# Nanobody variants against a bacterial nuclease

Target, a bacterial nuclease: MSGRLLVLAAAATLGYAAPAHADPCEGTLPTRAGVQFSGIVRYVGDGDGLCVGRTADPNEWIEVRLADFNAPELHTPGGPAAKAALERLALQREVICASEHGHGGRVRSFDRVIARCRISGASLGDLLRQAGVAEGGN

Starting nanobody, numbered sequentially along the chain: QLQLVESGGGLVQAGGSLRLSCTASGSTSSMGWFRQGPGKEREFVAVIKWRSGSSYYVDSVKGRFTISRDNAKNTLYLQMNSLKSEDTAVYYCAAKPGRFSGDYLYWGKGTRVTVSS

Computed backbone of the complex, before any changes:
């Protein structure tokens, strides 16, 4: 069973190409503040959006909105630079994240969990600011 | 260009049920429902992930409302059971466009739900 299913599973994991404009991150989100989770940064959608997963399967990747950084929107001036900066800081690196309440008191912003994520003890928000990335309006 | 069209609203007695529908004119990722009651700010109700079907609800509707999605029909549903007068609101379909990330959402025009006690 597993040998024949390995071909199907490999095709599903290797051949899955999300549409170029849709994020791939389908993992189950924490629903309460203070939930810790860790993994590798697998995908960066913009300067404050990323996905964390322990495996290469995007169905397990948790989609995060950074609690402590408000990046310019991707399609505005500054957006691509903020995305690139987060990629340089975090992509393919291990993070430890903890869910938080955002400004509206919710742990989730639509389809993302609001979380603070750290690399080697430093928050990604602080690292972005230290790298000179300007925060967006609103 | 993404258009979202809701239907299924109406007048129902407390304890009753309604099913809302929302048809999207093009590709989306996550879709969800928000509502705005009289004199209140618009509030989140439920969201469903595009592929996995993982769903999340505001606490006040857990166990009573069920969000679902038919990706082949680009149609989002909200089954509302055990309705309470506090559920009276205009219900809005919302979608994250597949091209853009962040908190930017497309919105339908809304469908009115009135729960009489």

All structures and binding effects described here are computed predictions, and none comes from experiment.

## Trial 1: p.Lys96Leu and p.Gly98Leu

In the starting design, the initial reference, binder Lys96 forms salt bridges with target Asp23, Glu63 and Asp111, and Gly98 shares a backbone hydrogen bond with target Ala22. With leucine at both positions, the variant is predicted to bind far worse. No reliable pose emerges, but removing a positive charge from this acidic cluster is a plausible cause.

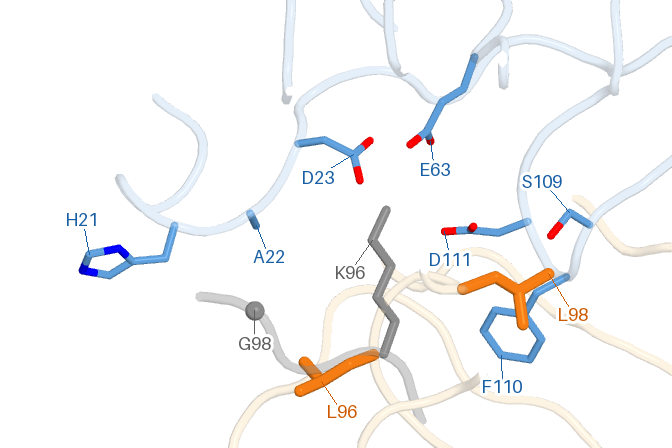
Changes p.Lys96Leu and p.Gly98Leu, with old side chains gray, new ones orange and target residues, including Ala22, Asp23, Glu63 and Asp111, blue. Only one of the repeated predictions is pictured each time, with dashes for its possible hydrogen bonds; a bond that most other predictions lack is treated as absent in the text.

## Trial 2: p.Lys96Leu and p.Phe100Arg

The same lysine change accompanies arginine in place of binder Phe100, which grazes target His21. The pair is predicted to weaken binding. Its contacts are uncertain, although a positive charge added elsewhere apparently does not make up for Lys96.

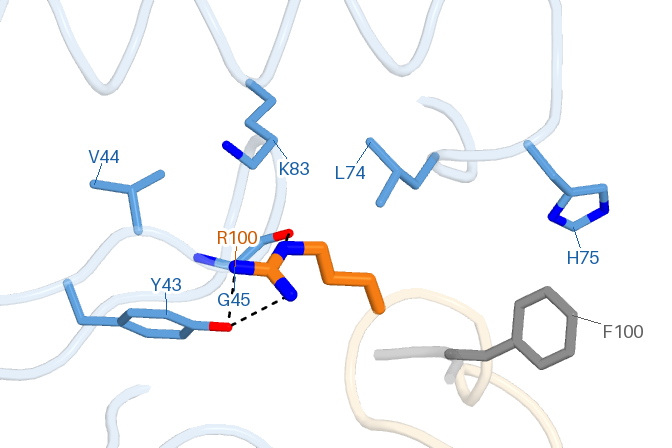
Change p.Phe100Arg with target Tyr43, Leu74 and His75.

## Trial 3: p.Arg99Leu, p.Ser101Arg and p.Gly102Arg

These binder residues touch the target lightly: Arg99 at His21, Ser101 at Asp46 and Glu73, and Gly102 at Asp46 and Arg112. Predicted binding is much worse, and the variant cannot be placed reliably. Such faint contacts do not explain the loss, though two adjacent arginines might distort the loop.

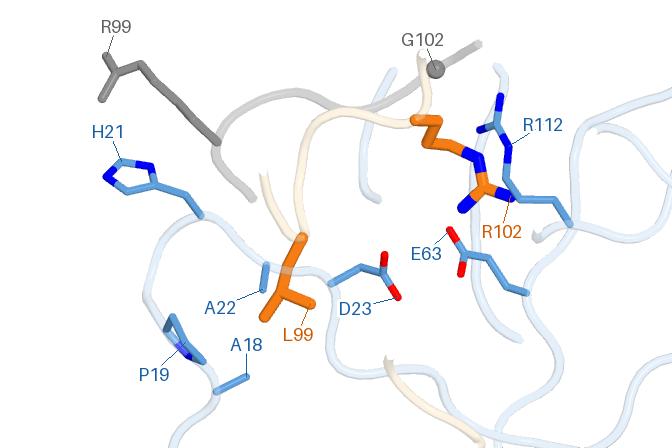
Changes p.Gly102Arg and p.Arg99Leu with target His21, Asp23 and Arg112.

## Trial 4: p.Lys49Gly, p.Ser55Thr and p.Lys96Leu

Binder Lys49, like Lys96, pairs with target Glu63, and it also hydrogen-bonds to the target backbone at Cys25 and Asp111. Binder Ser55 has no stable contact. Changing all three is predicted to weaken binding greatly. The pose is unresolved, but the acidic cluster probably suffers from losing both lysines.

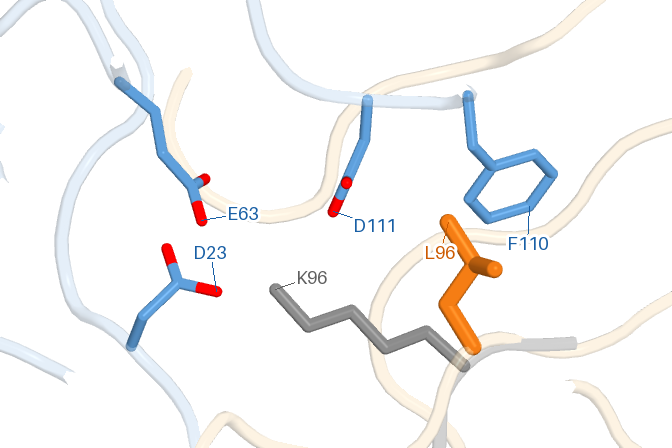
Change p.Lys96Leu with target Asp23, Glu63, Phe110 and Asp111.

## Trial 5: p.Gly98Glu, p.Gly102Tyr and p.Leu105Tyr

Binder Gly98 bonds to target Ala22, Gly102 brushes target Asp46 and Arg112, and Leu105 rests against target Phe110. The variant is predicted to bind far worse, with no dependable pose. Three larger side chains may crowd the interface, and glutamate could be repelled by nearby target acids.

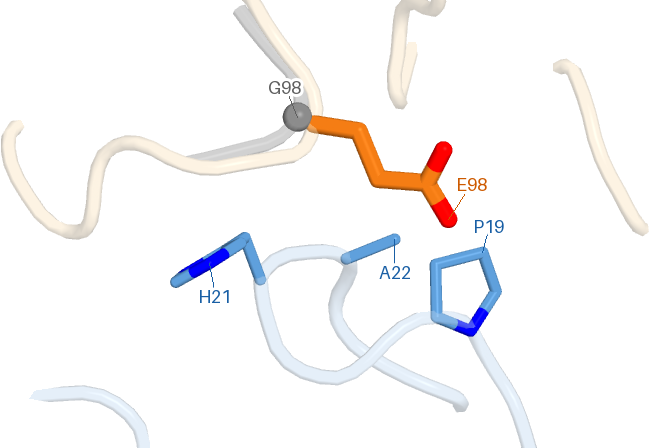
Change p.Gly98Glu with target Pro19, His21 and Ala22.

## Trial 6: p.Gly98Leu and p.Asp103Ser

Binder Asp103 forms a salt bridge with target Arg112, while Gly98 holds the backbone of target Ala22. Together, the changes are predicted to weaken binding sharply. New contacts cannot be assigned. Serine cannot preserve the charge pair, which may contribute, but its effect is not isolated.

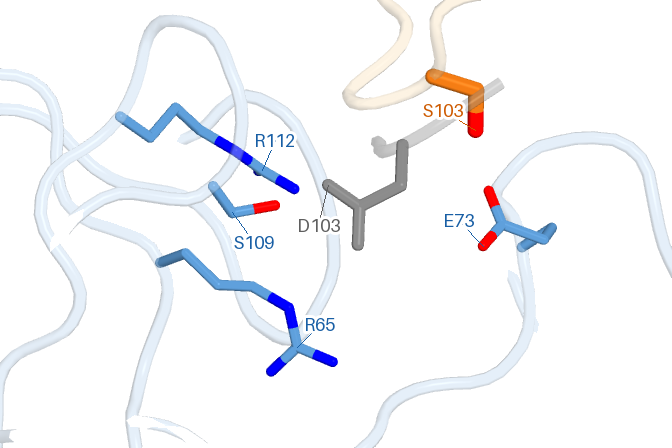
Change p.Asp103Ser with target Arg65, Glu73 and Arg112.

## Trial 7: p.Lys96Leu and p.Arg99Phe

Besides making salt bridges, binder Lys96 lies against target Phe110 and Asp111, whereas Arg99 only skims target His21. This variant is predicted to bind worse. Leu96 retains contact with target Phe110, and Phe99 meets target Ala22. These nonpolar contacts seem a poor exchange for the salt bridges.

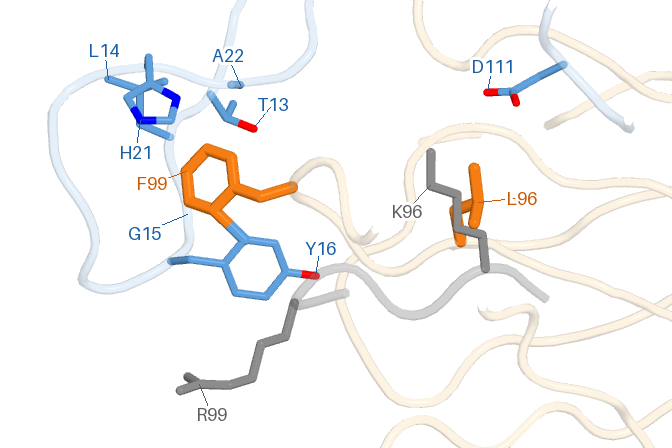
Changes p.Lys96Leu and p.Arg99Phe with target His21, Ala22 and Asp111.

## Trial 8: p.Trp50Phe, p.Arg51Trp and p.Ser54Trp

Binder Trp50 contacts target Pro19, and Ser54 grazes target Glu26. Between them, Arg51 hydrogen-bonds to target Tyr16, Pro24, Glu26 and Asn59. Much weaker binding is predicted, without a trustworthy pose. Tryptophan probably cannot reproduce arginine's polar network, although the other changes may share responsibility.

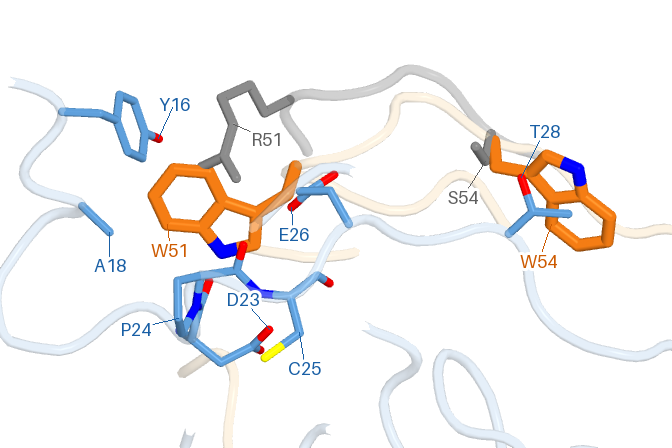
Changes p.Arg51Trp and p.Ser54Trp with target Tyr16, Pro24 and Glu26.

## Trial 9: p.Val47Ile, p.Lys49Asn and p.Tyr56Leu

Binder Val47 sits against target Phe110 and Asp111, and Lys49 pairs with target Glu63. Binder Tyr56 bonds to the backbone of target Leu29 and also contacts target Thr31 and Arg108. The combination is predicted to bind far worse. Its placement is uncertain, but losing both the lysine charge and the phenolic ring is a plausible cause.

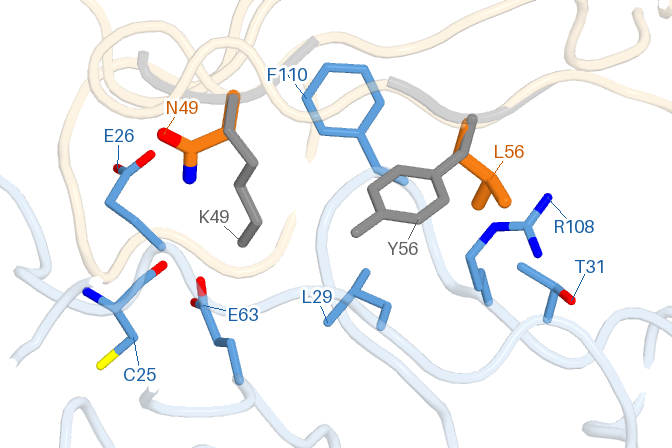
Changes p.Tyr56Leu and p.Lys49Asn with target Leu29, Glu63 and Arg108.

## Trial 10: p.Ser30Gly, p.Gly32Tyr and p.Ser101Val

Binder Ser30 touches target Phe110 and hydrogen-bonds to target Asp111. Binder Gly32 just reaches target Phe110, and Ser101 skims target Asp46 and Glu73. These changes are predicted to weaken binding severely, and no clear pose results. The missing Ser30 hydroxyl or crowding by the tyrosine could be responsible.

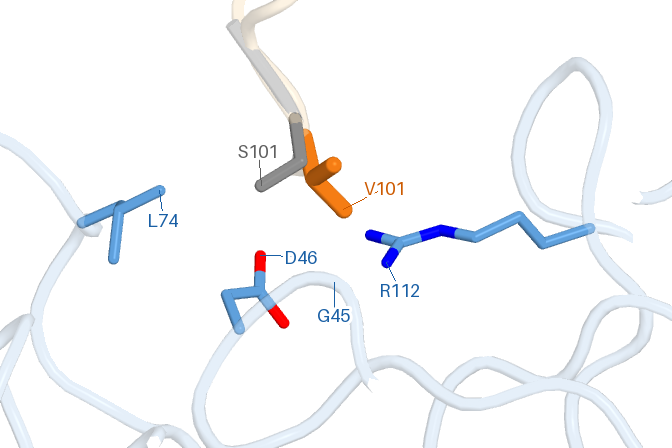
Change p.Ser101Val with target Gly45, Asp46, Leu74 and Arg112.

## Trial 11: p.Ser54Asn and p.Arg99Pro

Binder Ser54 and Arg99 make marginal contact with target Glu26 and His21, respectively. The variant is predicted to bind better and becomes the reference, carrying both changes forward.

Asn54 hydrogen-bonds to the backbone of target Glu26, and Pro99 brushes target Asp23. Binder Arg51 shifts a hydrogen bond from the backbone of target Pro24 to that of Asp23, while Gly98 releases target Ala22 and Lys96 leaves target Phe110. Asparagine's longer reach or a loop stiffened by proline may explain the gain.

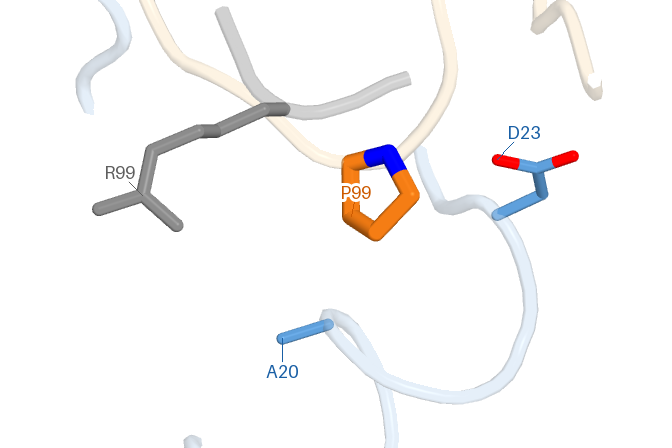
Change p.Arg99Pro with target Ala20 and Asp23.

## Trial 12: p.Ser30Asn, p.Gly98Arg and p.Leu105Ile

Binder Ser30 bonds to target Asp111 and, like Leu105, contacts target Phe110. Binder Gly98 now lacks a steady partner. Binding is predicted to be far worse than for the new reference. The geometry is unresolved, though the fit around target Phe110 may tolerate reshaped side chains poorly.

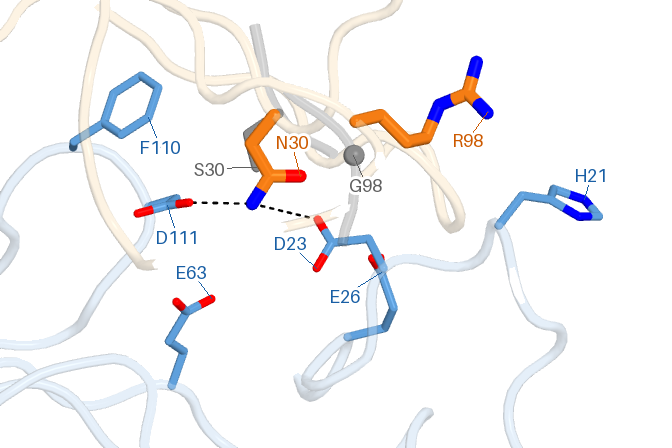
Changes p.Ser30Asn and p.Gly98Arg with target Asp23, Phe110 and Asp111.

## Trial 13: p.Thr28Pro, p.Gly98Leu and p.Tyr104Val

Binder Thr28 grazes target Asp23, Gly98 has no stable contact, and Tyr104 leans on target His75. The three changes are predicted to strengthen binding, and all enter the reference.

Leu98 now rests against target Asp23, which Pro28 touches lightly, and Val104 scarcely reaches target His75. Binder Lys49 gains a salt bridge with target Asp111 and Arg51 settles against target Asp23, while Ser30 leaves target Phe110. Closer packing around these acids may help. The losses with Leu98 in trials 1 and 6 may therefore reflect its companion changes or the earlier loop.

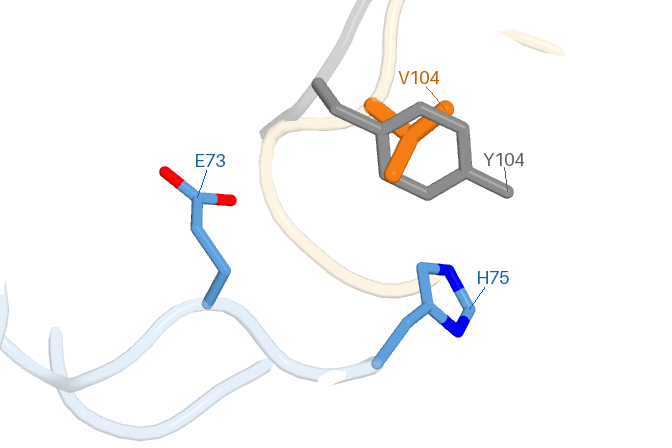
Change p.Tyr104Val with target Glu73 and His75.

## Trial 14: p.Pro28Thr, p.Pro99Glu and p.Val104Asn

Binder Pro28 and Val104 brush target Asp23 and His75, respectively, while Pro99 now has no persistent contact. The variant is predicted to bind worse. Thr28 lacks a steady partner, Glu99 meets target Ala20, and Asn104 grazes target Glu73. Binder Arg51 loses its hold on target Asp23, although Lys96 regains a salt bridge there. Removing both prolines may loosen the loops.

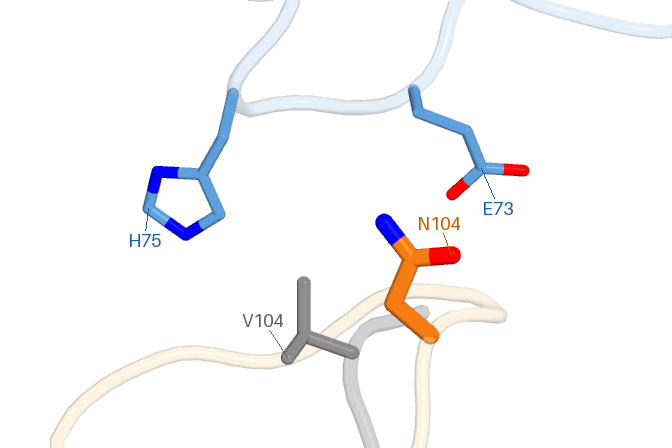
Change p.Val104Asn with target Glu73 and His75.

## Trial 15: p.Val47Ile, p.Tyr56Phe and p.Val104Ile

Binder Val47 contacts target Phe110 and Asp111, Tyr56 bonds to target Leu29, and Val104 skims target His75. These conservative changes are predicted to weaken binding greatly. Ile47 keeps the same partners, and Ile104 has none that persist. Phe56 still touches target Leu29 and Arg108 but loses the hydrogen bond and the contact with target Thr31. The missing hydroxyl is a likely contributor, though it is not tested alone.

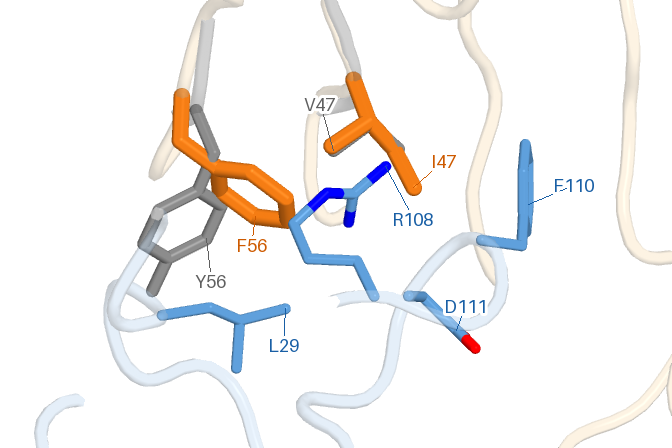
Changes p.Tyr56Phe and p.Val47Ile with target Leu29, Arg108, Phe110 and Asp111.

## Trial 16: p.Gly102Arg, p.Asp103Tyr and p.Val104Gly

The backbones of binder Gly102 and Asp103 bond to target Gly45 and Asp46, respectively. Asp103 also pairs with target Arg112 while lying near target Asp46, Asp48 and Glu73, and Val104 grazes target His75. The variant is predicted to bind far worse. Arg102 instead contacts target Leu74 and bonds to target His75, which Tyr103 also touches, while Gly104 has no stable contact. The new arrangement apparently fails to replace the salt bridge and original backbone bonds.

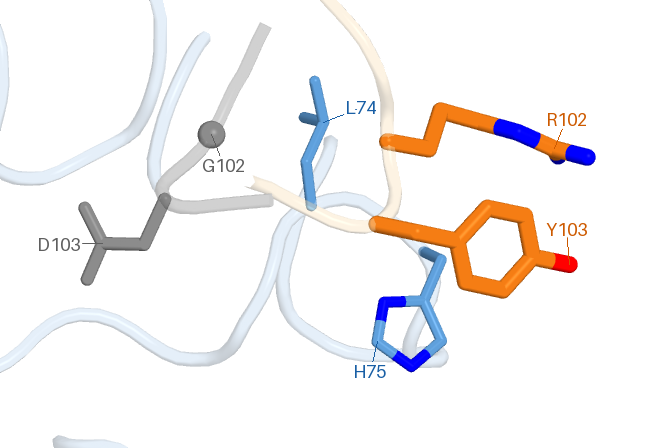
Changes p.Asp103Tyr and p.Gly102Arg with target Leu74 and His75.

## Final design and target preferences

The best design comes from trial 13 and is predicted to bind far better than the start. It carries p.Thr28Pro, p.Ser54Asn, p.Gly98Leu, p.Arg99Pro and p.Tyr104Val.

Final sequence: QLQLVESGGGLVQAGGSLRLSCTASGSPSSMGWFRQGPGKEREFVAVIKWRSGNSYYVDSVKGRFTISRDNAKNTLYLQMNSLKSEDTAVYYCAAKPLPFSGDVLYWGKGTRVTVSS

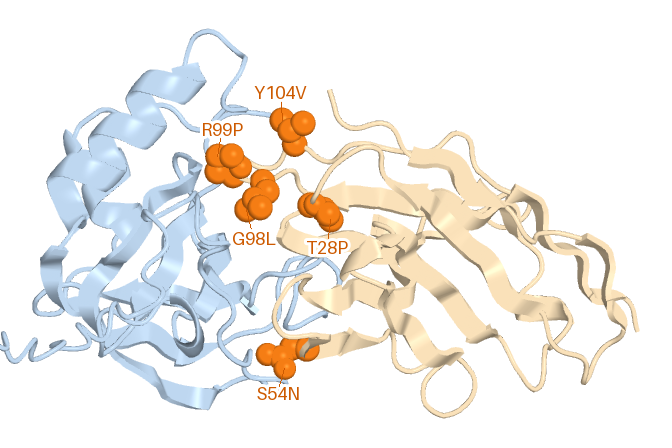
The final complex, with the target pale blue, the binder pale orange and side chains differing from the start as orange spheres.

Because every trial combines changes, preferences at single positions are inferences. The predictions favor lysines at binder positions 49 and 96 facing target Glu63 and Asp111, and aspartate at 103 facing target Arg112. They also favor hydrogen-bonding side chains: binder Arg51, Ser52 and Asn54 around target Glu26, Ser30 at target Asp111, and Tyr56 at target Leu29. Nonpolar binder Phe34, Phe44, Val47 and Leu105 surround target Phe110.

Lightly engaged binder positions offer some room for change, with prolines at 28 and 99, leucine at 98 and valine at 104 favored in combination. The predictions argue against removing either lysine or the Asp103 charge, replacing Arg51 with an aromatic residue, dropping the Tyr56 hydroxyl, or putting a bulky side chain at binder position 102.